The target is the bacterial large ribosomal subunit protein uL23.

Target sequence: MIPQEIIIRPILTEKSTELEAVNNQYTFEVHRAANKIEIRKAVEMVFGVRVDKVRTMVMRGNLRRVGRFTGKTRQWKKAVVTLHSGDAIDLYGED

Starting binder: SEKYRELRRKMMSLFGKFNLLIKFAKDEKERKEARKIVNKFTRKFWSANEEELEELVKLFEEAYETFVKDNPEAYKKLKKFEAENQ

Predicted structure:
Amino acid sequence: MIPQEIIIRPILTEKSTELEAVNNQYTFEVHRAANKIEIRKAVEMVFGVRVDKVRTMVMRGNLRRVGRFTGKTRQWKKAVVTLHSGDAIDLYGED
Amino acid sequence: SEKYRELRRKMMSLFGKFNLLIKFAKDEKERKEARKIVNKFTRKFWSANEEELEELVKLFEEAYETFVKDNPEAYKKLKKFEAENQ
């Protein structure tokens, strides 16, 4: 899988923002097929940072009807990435 | 949409190219300039809709072309790296 397609978007919530400030941890939606090694490389490539740890989990959807179709809301993979001390990602471009 | 995915793929490719240019920078001044460019586009990228992303790709490609013209040694190393299968 090419690294350019692995990181889908950052998850920007009050909880994830607190994890950035306290633990230097950043939360992303990633491609469901991506493993921890691929995610680490993609984050390091895109943001130019050193990654200490990657944790992943699959988030489940519920059944729902959307127009003419019945299906689950999308399953998606969440990654929590811990950066090396001294590295940071500026997801909002402030600073 | 498929156009949106393509635009995002182009942005991610450009981020990757600039991070290699940062790695291959000849001195700290050049490295800091490359980092400023990456940070500028990162700041806008994640909140961009399809129309905004189309403009960002154009601007980022222009910044890339300008940077490599101004910094040919880093560009030479980047092209060599790309030719060697990565």

Every structure here was predicted, and every binding outcome was inferred from those structures rather than measured.

## Mutant 1

Changing the binder's arginine 9 to glutamine, serine 13 to asparagine and arginine 43 to glutamate was predicted to impair binding. The mutant could not be placed confidently. In the parent, here the starting design, Arg9 on helix 1 formed a salt bridge with target Glu5, Ser13 grazed target Gln4, and Arg43 on helix 2 lay against target Gly93. That glycine belongs to an acidic loop, which might repel a glutamate.

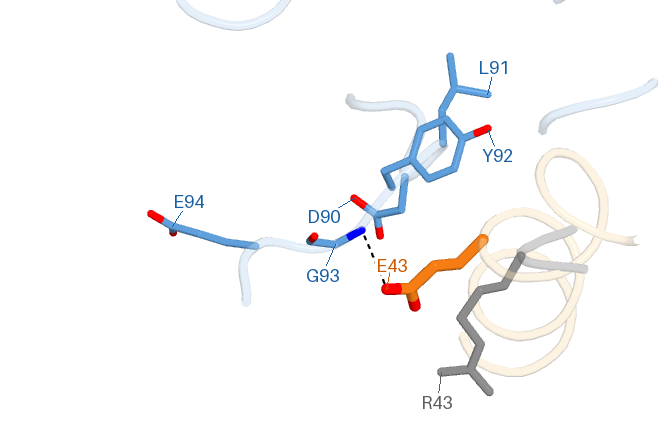
Arginine 43 to glutamate beside target Asp90 to Glu94, with the old side chain gray, the new one orange and target residues blue. Only one of the repeated predictions is pictured each time, with dashes for its possible hydrogen bonds; the description keeps to bonds found in a majority of the models.

## Mutant 2

With methionine 12 to asparagine and phenylalanine 15 to alanine, predicted affinity fell. No reliable pose emerged. Both original helix 1 side chains had packed against target Val46, and Met12 also reached target Gln4 and Ile7. Smaller or more polar replacements probably left this hydrophobic patch poorly covered.

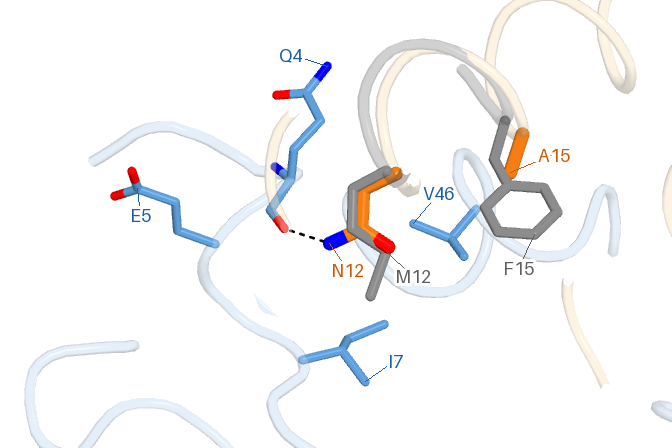
Methionine 12 to asparagine and phenylalanine 15 to alanine, with target Gln4, Glu5, Ile7 and Val46.

## Mutant 3

Three helix 2 mutations, isoleucine 37 to valine, lysine 40 to arginine and threonine 42 to leucine, greatly increased predicted affinity. Thr42 had only brushed target Asp90 and Leu91, whereas Leu42 packed against target Phe47. Arg40 formed a salt bridge with target Asp95, where lysine had made no stable contact. Neither residue at position 37 engaged the target steadily.

Elsewhere, binder Arg9, Arg43 and Trp46 gained packing against target Gln4, Leu91 and Ile8, respectively. Added hydrophobic contact and charge pairing were both plausible causes. All three mutations were carried into the new parent.

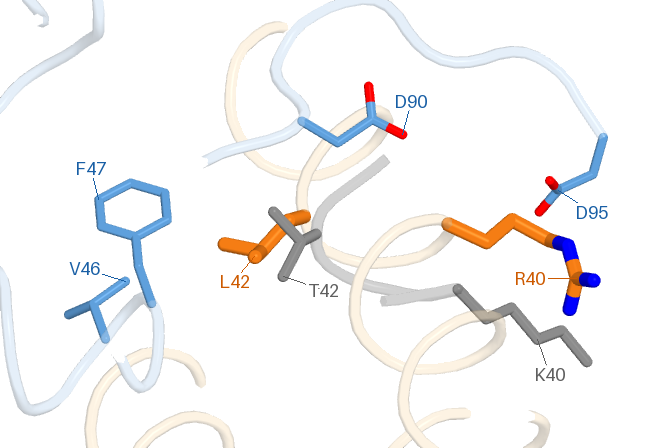
Threonine 42 to leucine and lysine 40 to arginine, with target Val46, Phe47, Asp90 and Asp95.

## Mutant 4

Combining arginine 8 to glutamine, arginine 40 to tyrosine and tryptophan 46 to glutamate gave a far poorer predicted binder. Trp46 on helix 2 had covered target Ile7, Ile8, Arg9, Pro10 and Phe47, a largely nonpolar surface ill suited to a carboxylate. The binder adopted a different pose, with Glu46 against target Leu12. Arg8 had hydrogen-bonded to the backbone of target Ile7 and Ile8, but Gln8 only skimmed the target, and Tyr40 lost the salt bridge.

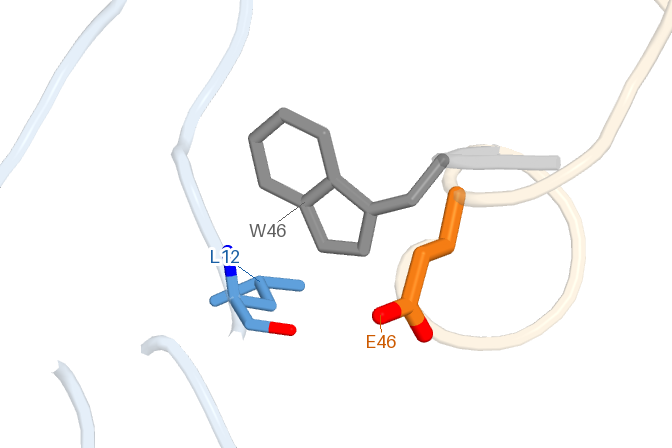
Tryptophan 46 to glutamate near target Leu12, with the old binder laid onto the new pose.

## Mutant 5

Predicted affinity dropped sharply with serine 13 to alanine, arginine 43 to tyrosine and tryptophan 46 to leucine. The mutant's placement was uncertain. In the parent, Arg43 formed salt bridges with target Asp90 and Asp95, packed along Leu91 to Gly93 of the same loop, and hydrogen-bonded to that glycine's backbone. Tyrosine could not supply the charge, and leucine offered less surface than tryptophan. Either loss seemed likelier to matter than the peripheral Ser13.

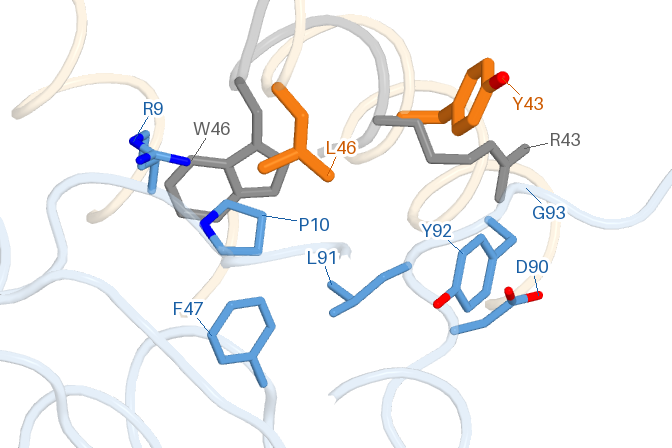
Arginine 43 to tyrosine and tryptophan 46 to leucine, with target Arg9, Pro10, Phe47 and Asp90 to Gly93.

## Mutant 6

Lysine 36 to glutamate, arginine 40 to glutamine and arginine 43 to glutamate were together predicted to impair binding severely. No dependable pose was found. Lys36 had lightly touched target Asp95, and both arginines had formed salt bridges with it. Exchanging three positive charges for two negative ones probably turned attraction into repulsion.

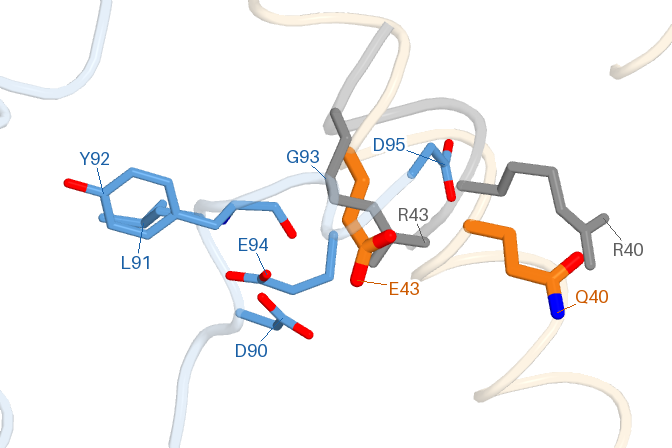
Arginine 43 to glutamate and arginine 40 to glutamine, beside target Asp90 to Asp95.

## Mutant 7

The modelled interface deteriorated greatly with arginine 40 to threonine and leucine 42 to proline. The complex could not be modelled confidently. Threonine could not replace the salt bridge to target Asp95. Proline, lacking a backbone amide hydrogen, may have distorted helix 2 where leucine had met target Phe47.

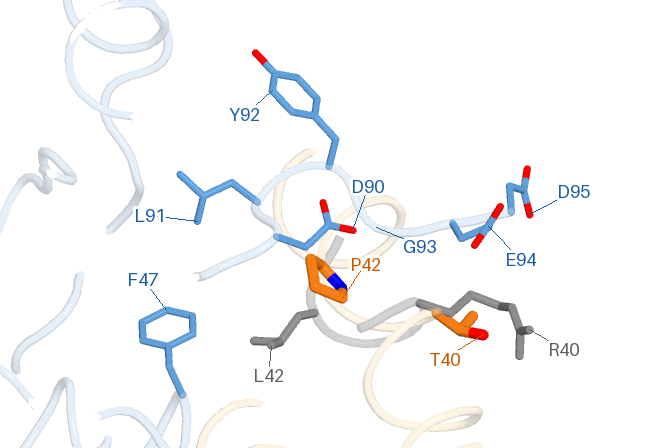
Leucine 42 to proline and arginine 40 to threonine, with target Phe47 and Asp90 to Asp95.

## Mutant 8

A mutant carrying serine 13 to lysine, phenylalanine 15 to lysine and leucine 42 to isoleucine was a much poorer predicted binder. Its position on the target was unresolved. Lys15 put a charge where a ring had covered target Val46, and isoleucine, branching closer to the backbone, may have fitted target Phe47 less well. Ser13 had little contact to lose.

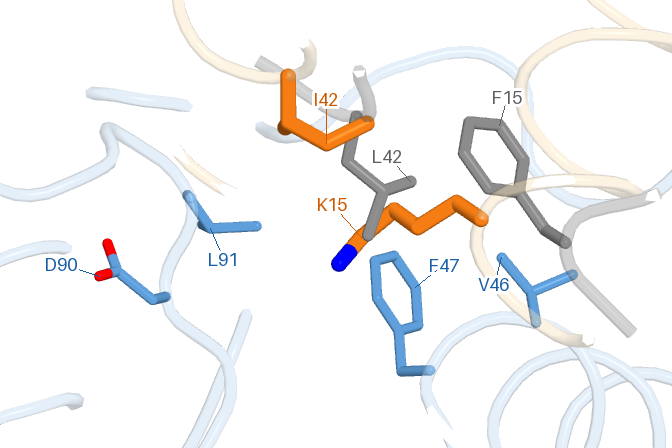
Phenylalanine 15 to lysine and leucine 42 to isoleucine, with target Val46, Phe47, Asp90 and Leu91.

## Mutant 9

After arginine 8 to lysine, asparagine 39 to serine and leucine 42 to phenylalanine, predicted affinity fell steeply. No trustworthy pose remained. Asn39 had only grazed target Asp90. Lysine offered the target backbone fewer hydrogen-bond donors than arginine, and phenylalanine may have crowded target Phe47, so conserving charge and hydrophobicity was apparently insufficient.

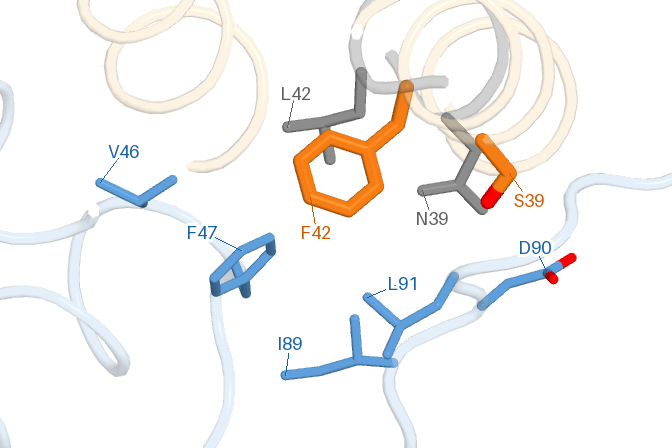
Leucine 42 to phenylalanine and asparagine 39 to serine, with target Val46, Phe47 and Ile89 to Leu91.

## Mutant 10

Predicted affinity decreased with phenylalanine 15 to isoleucine, lysine 36 to leucine and arginine 43 to lysine. Ile15 still packed against target Val46, while Leu36 made no steady contact. Lys43 kept the salt bridge to target Asp90 and hydrogen-bonded to the loop backbone, but lost target Asp95 and Leu91. Binder Arg9 also lost target Gln4. Arginine's broad guanidinium group may span two aspartates better than lysine's single amine.

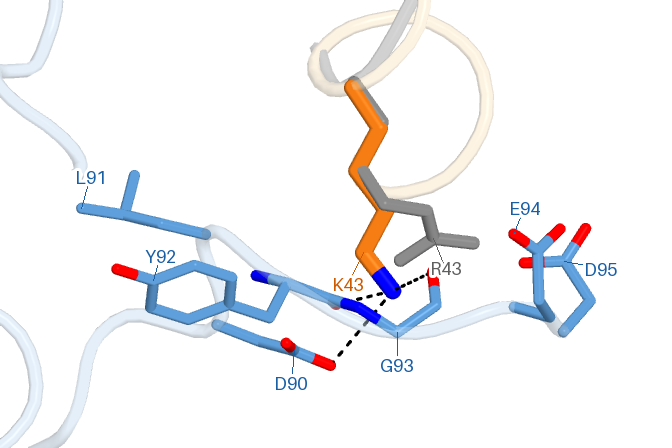
Arginine 43 to lysine, beside target Asp90 to Asp95.

## Mutant 11

Asparagine 39 to serine with arginine 43 to isoleucine produced a poorer predicted binder. Ile43 still lay against target Tyr92 and Gly93 but made neither salt bridge nor the backbone hydrogen bond. Ser39 now packed against target Asp90, and binder Lys23 against target Gly48. These gains apparently could not replace the arginine's polar contacts.

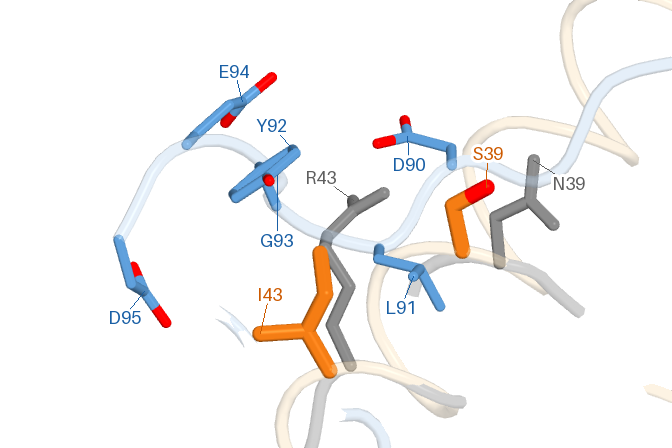
Arginine 43 to isoleucine and asparagine 39 to serine, beside target Asp90 to Asp95.

## Mutant 12

Two helix 1 mutations, arginine 9 to glutamine and glycine 16 to alanine, greatly lowered predicted affinity. Gln9 replaced the salt bridge to target Glu5 with a hydrogen bond and lost target Gln4. Ala16 packed against target Met45, which glycine had scarcely touched. Target Ile8 gained packing from binder Arg8 but lost it from Trp46. These modest shifts did not explain so large a decline.

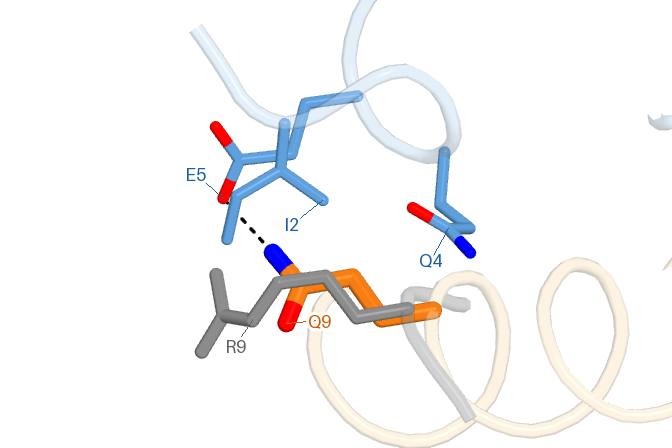
Arginine 9 to glutamine, with target Ile2, Gln4 and Glu5.

## Mutant 13

The combination of arginine 8 to glutamate, arginine 43 to glutamate and tryptophan 46 to tyrosine was predicted to impair binding heavily. The resulting pose was unreliable. Glutamate's side chain could neither donate Arg8's hydrogen bonds to the target backbone nor pair with the target's aspartates as Arg43 had. These charge reversals obscured any effect of Tyr46.

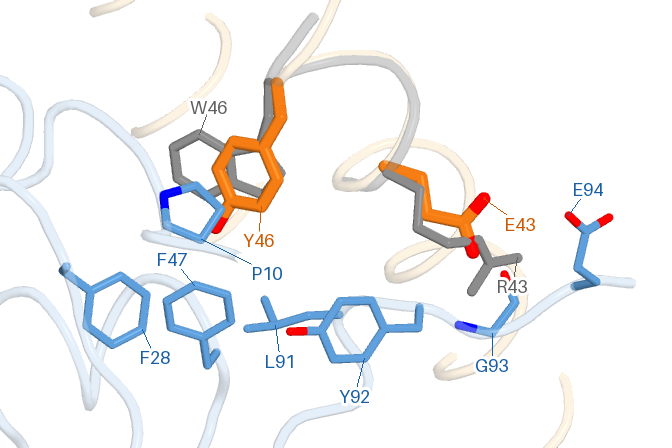
Tryptophan 46 to tyrosine and arginine 43 to glutamate, laid onto the parent's pose, with target Pro10, Phe28, Phe47 and Leu91 to Glu94.

## Mutant 14

With arginine 8 to glutamine and phenylalanine 15 to tyrosine, the modelled interface deteriorated markedly. The binder could not be positioned with confidence. The shorter glutamine may have missed the backbone of target Ile7 and Ile8, and tyrosine added a hydroxyl that could be costly to bury near target Val46.

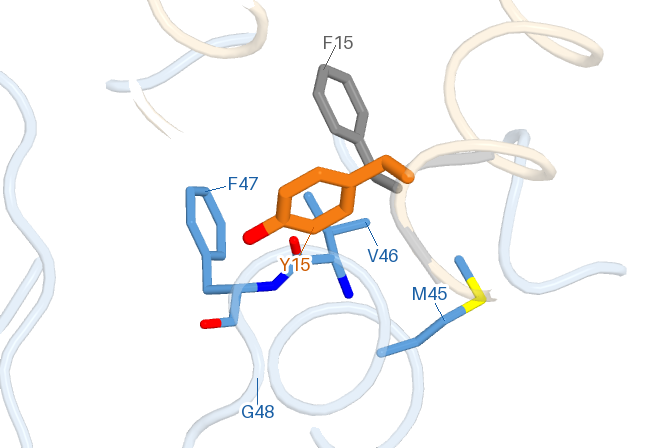
Phenylalanine 15 to tyrosine, laid onto the parent's pose, with target Met45 to Gly48.

## Mutant 15

Predicted affinity rose greatly with glutamate 30 to methionine and tryptophan 46 to phenylalanine. Phe46 kept the packing against target Ile7, Arg9, Pro10 and Phe47, giving up only Ile8. Binder Arg35 gained a hydrogen bond to the backbone of target Phe47. The smaller ring may have let helix 2 sit better. Position 30 made no stable target contact before or after, though an indirect contribution remained possible. This mutant, with both mutations, became the parent.

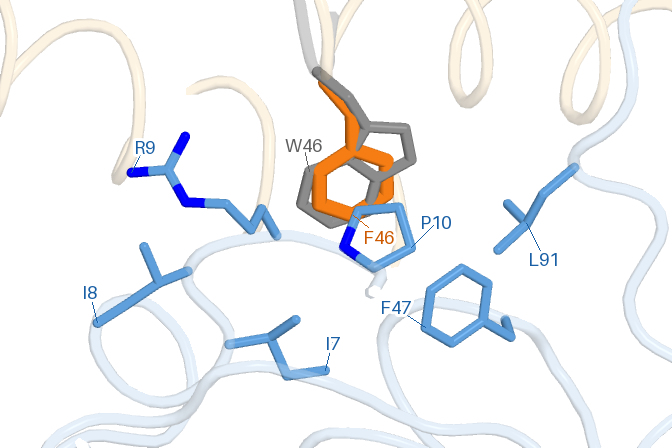
Tryptophan 46 to phenylalanine, with target Ile7 to Pro10, Phe47 and Leu91.

## Mutant 16

Introducing asparagine 19 to leucine and phenylalanine 46 to alanine caused a large decrease in predicted affinity. No convincing pose was obtained. Asn19 on helix 1 had hydrogen-bonded to the backbone of target Met45 and Val46 and rested against target Gly48. Leucine's side chain could not make those bonds, and alanine probably left the surface beneath Phe46 exposed.

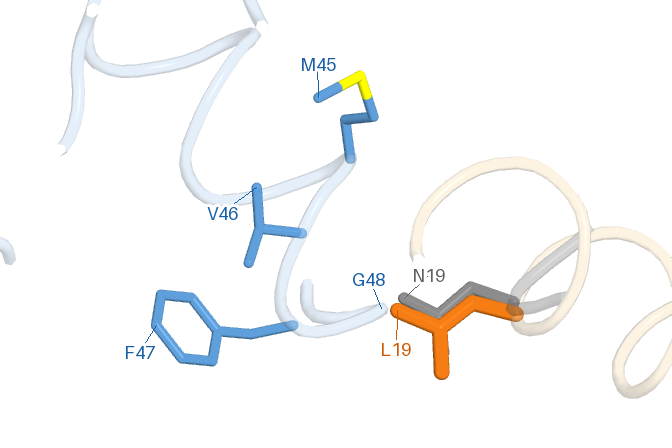
Asparagine 19 to leucine, laid onto the parent's pose, with target Met45 to Gly48.

## Mutant 17

Arginine 8 to lysine plus arginine 40 to phenylalanine yielded a much poorer predicted binder. Lys8 kept the backbone hydrogen bond to target Ile8 but not to Ile7. Phe40 packed against target Asp95, which Arg40 only brushed in this parent. Binder Met12 lost target Ile7, and binder Arg35 lost its bond to target Phe47. Arginine's ability to bridge neighbouring carbonyls may have helped secure helix 1.

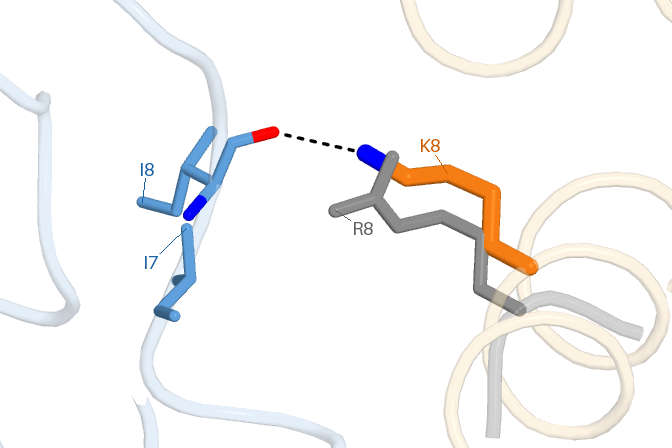
Arginine 8 to lysine, with target Ile7 and Ile8.

## Mutant 18

Arginine 9 to isoleucine and phenylalanine 67 to tyrosine left predicted affinity about unchanged. Ile9 lost the salt bridge but packed against target Ile2 as well as Gln4 and Glu5. Binder Arg5 took over the pairing with target Glu5, perhaps compensating. Position 67, on helix 3, had no steady target contact in either form. The parent was retained.

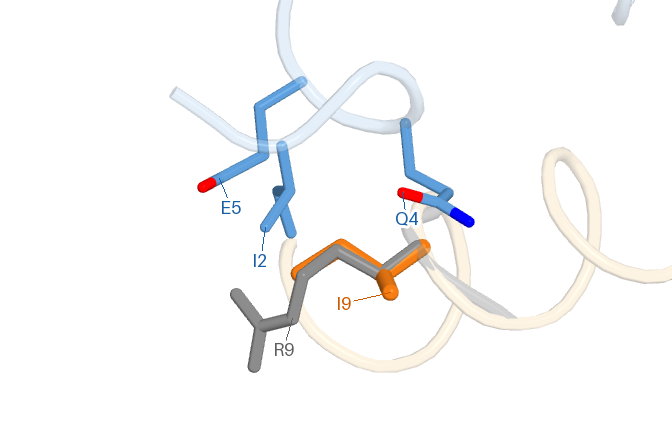
Arginine 9 to isoleucine, with target Ile2, Gln4 and Glu5.

## What the predictions favor

The best design was mutant 15, a far better predicted binder than the start, with a confidently modelled interface. It carried Met30, Val37, Arg40, Leu42 and Phe46.

Final binder: SEKYRELRRKMMSLFGKFNLLIKFAKDEKMRKEARKVVNRFLRKFFSANEEELEELVKLFEEAYETFVKDNPEAYKKLKKFEAENQ

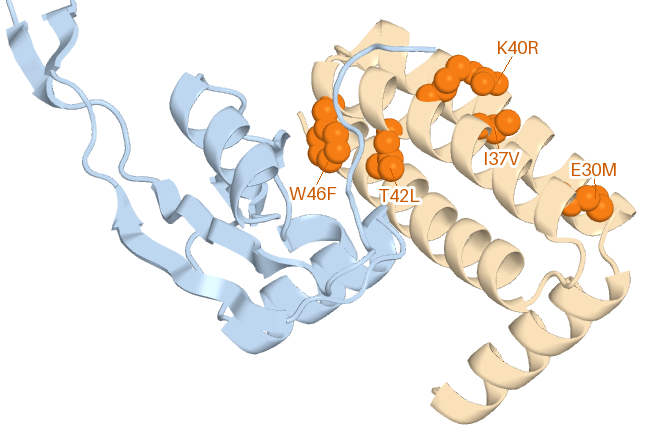
The final complex, with the target pale blue, the binder pale orange and side chains that differ from the start as orange spheres.

Because mutations always came in groups, individual preferences remained inferences. The predictions favored hydrophobic cover over target Ile7, Pro10, Val46 and Phe47, supplied by binder Met12, Phe15, Leu42 and Phe46. Around this patch, they favored hydrogen-bond donors for the target backbone: binder Arg8, Asn19 and Arg35. At the target's acidic loop they favored positive charge, above all binder Arg43 between target Asp90 and Asp95, with Arg40 nearby. Binder position 9 accepted isoleucine when Arg5 paired with target Glu5.

The predictions argued against acidic residues facing that loop, polar or very small side chains on the hydrophobic patch, proline within helix 2, and treating lysine as equivalent to arginine at binder positions 8 and 43.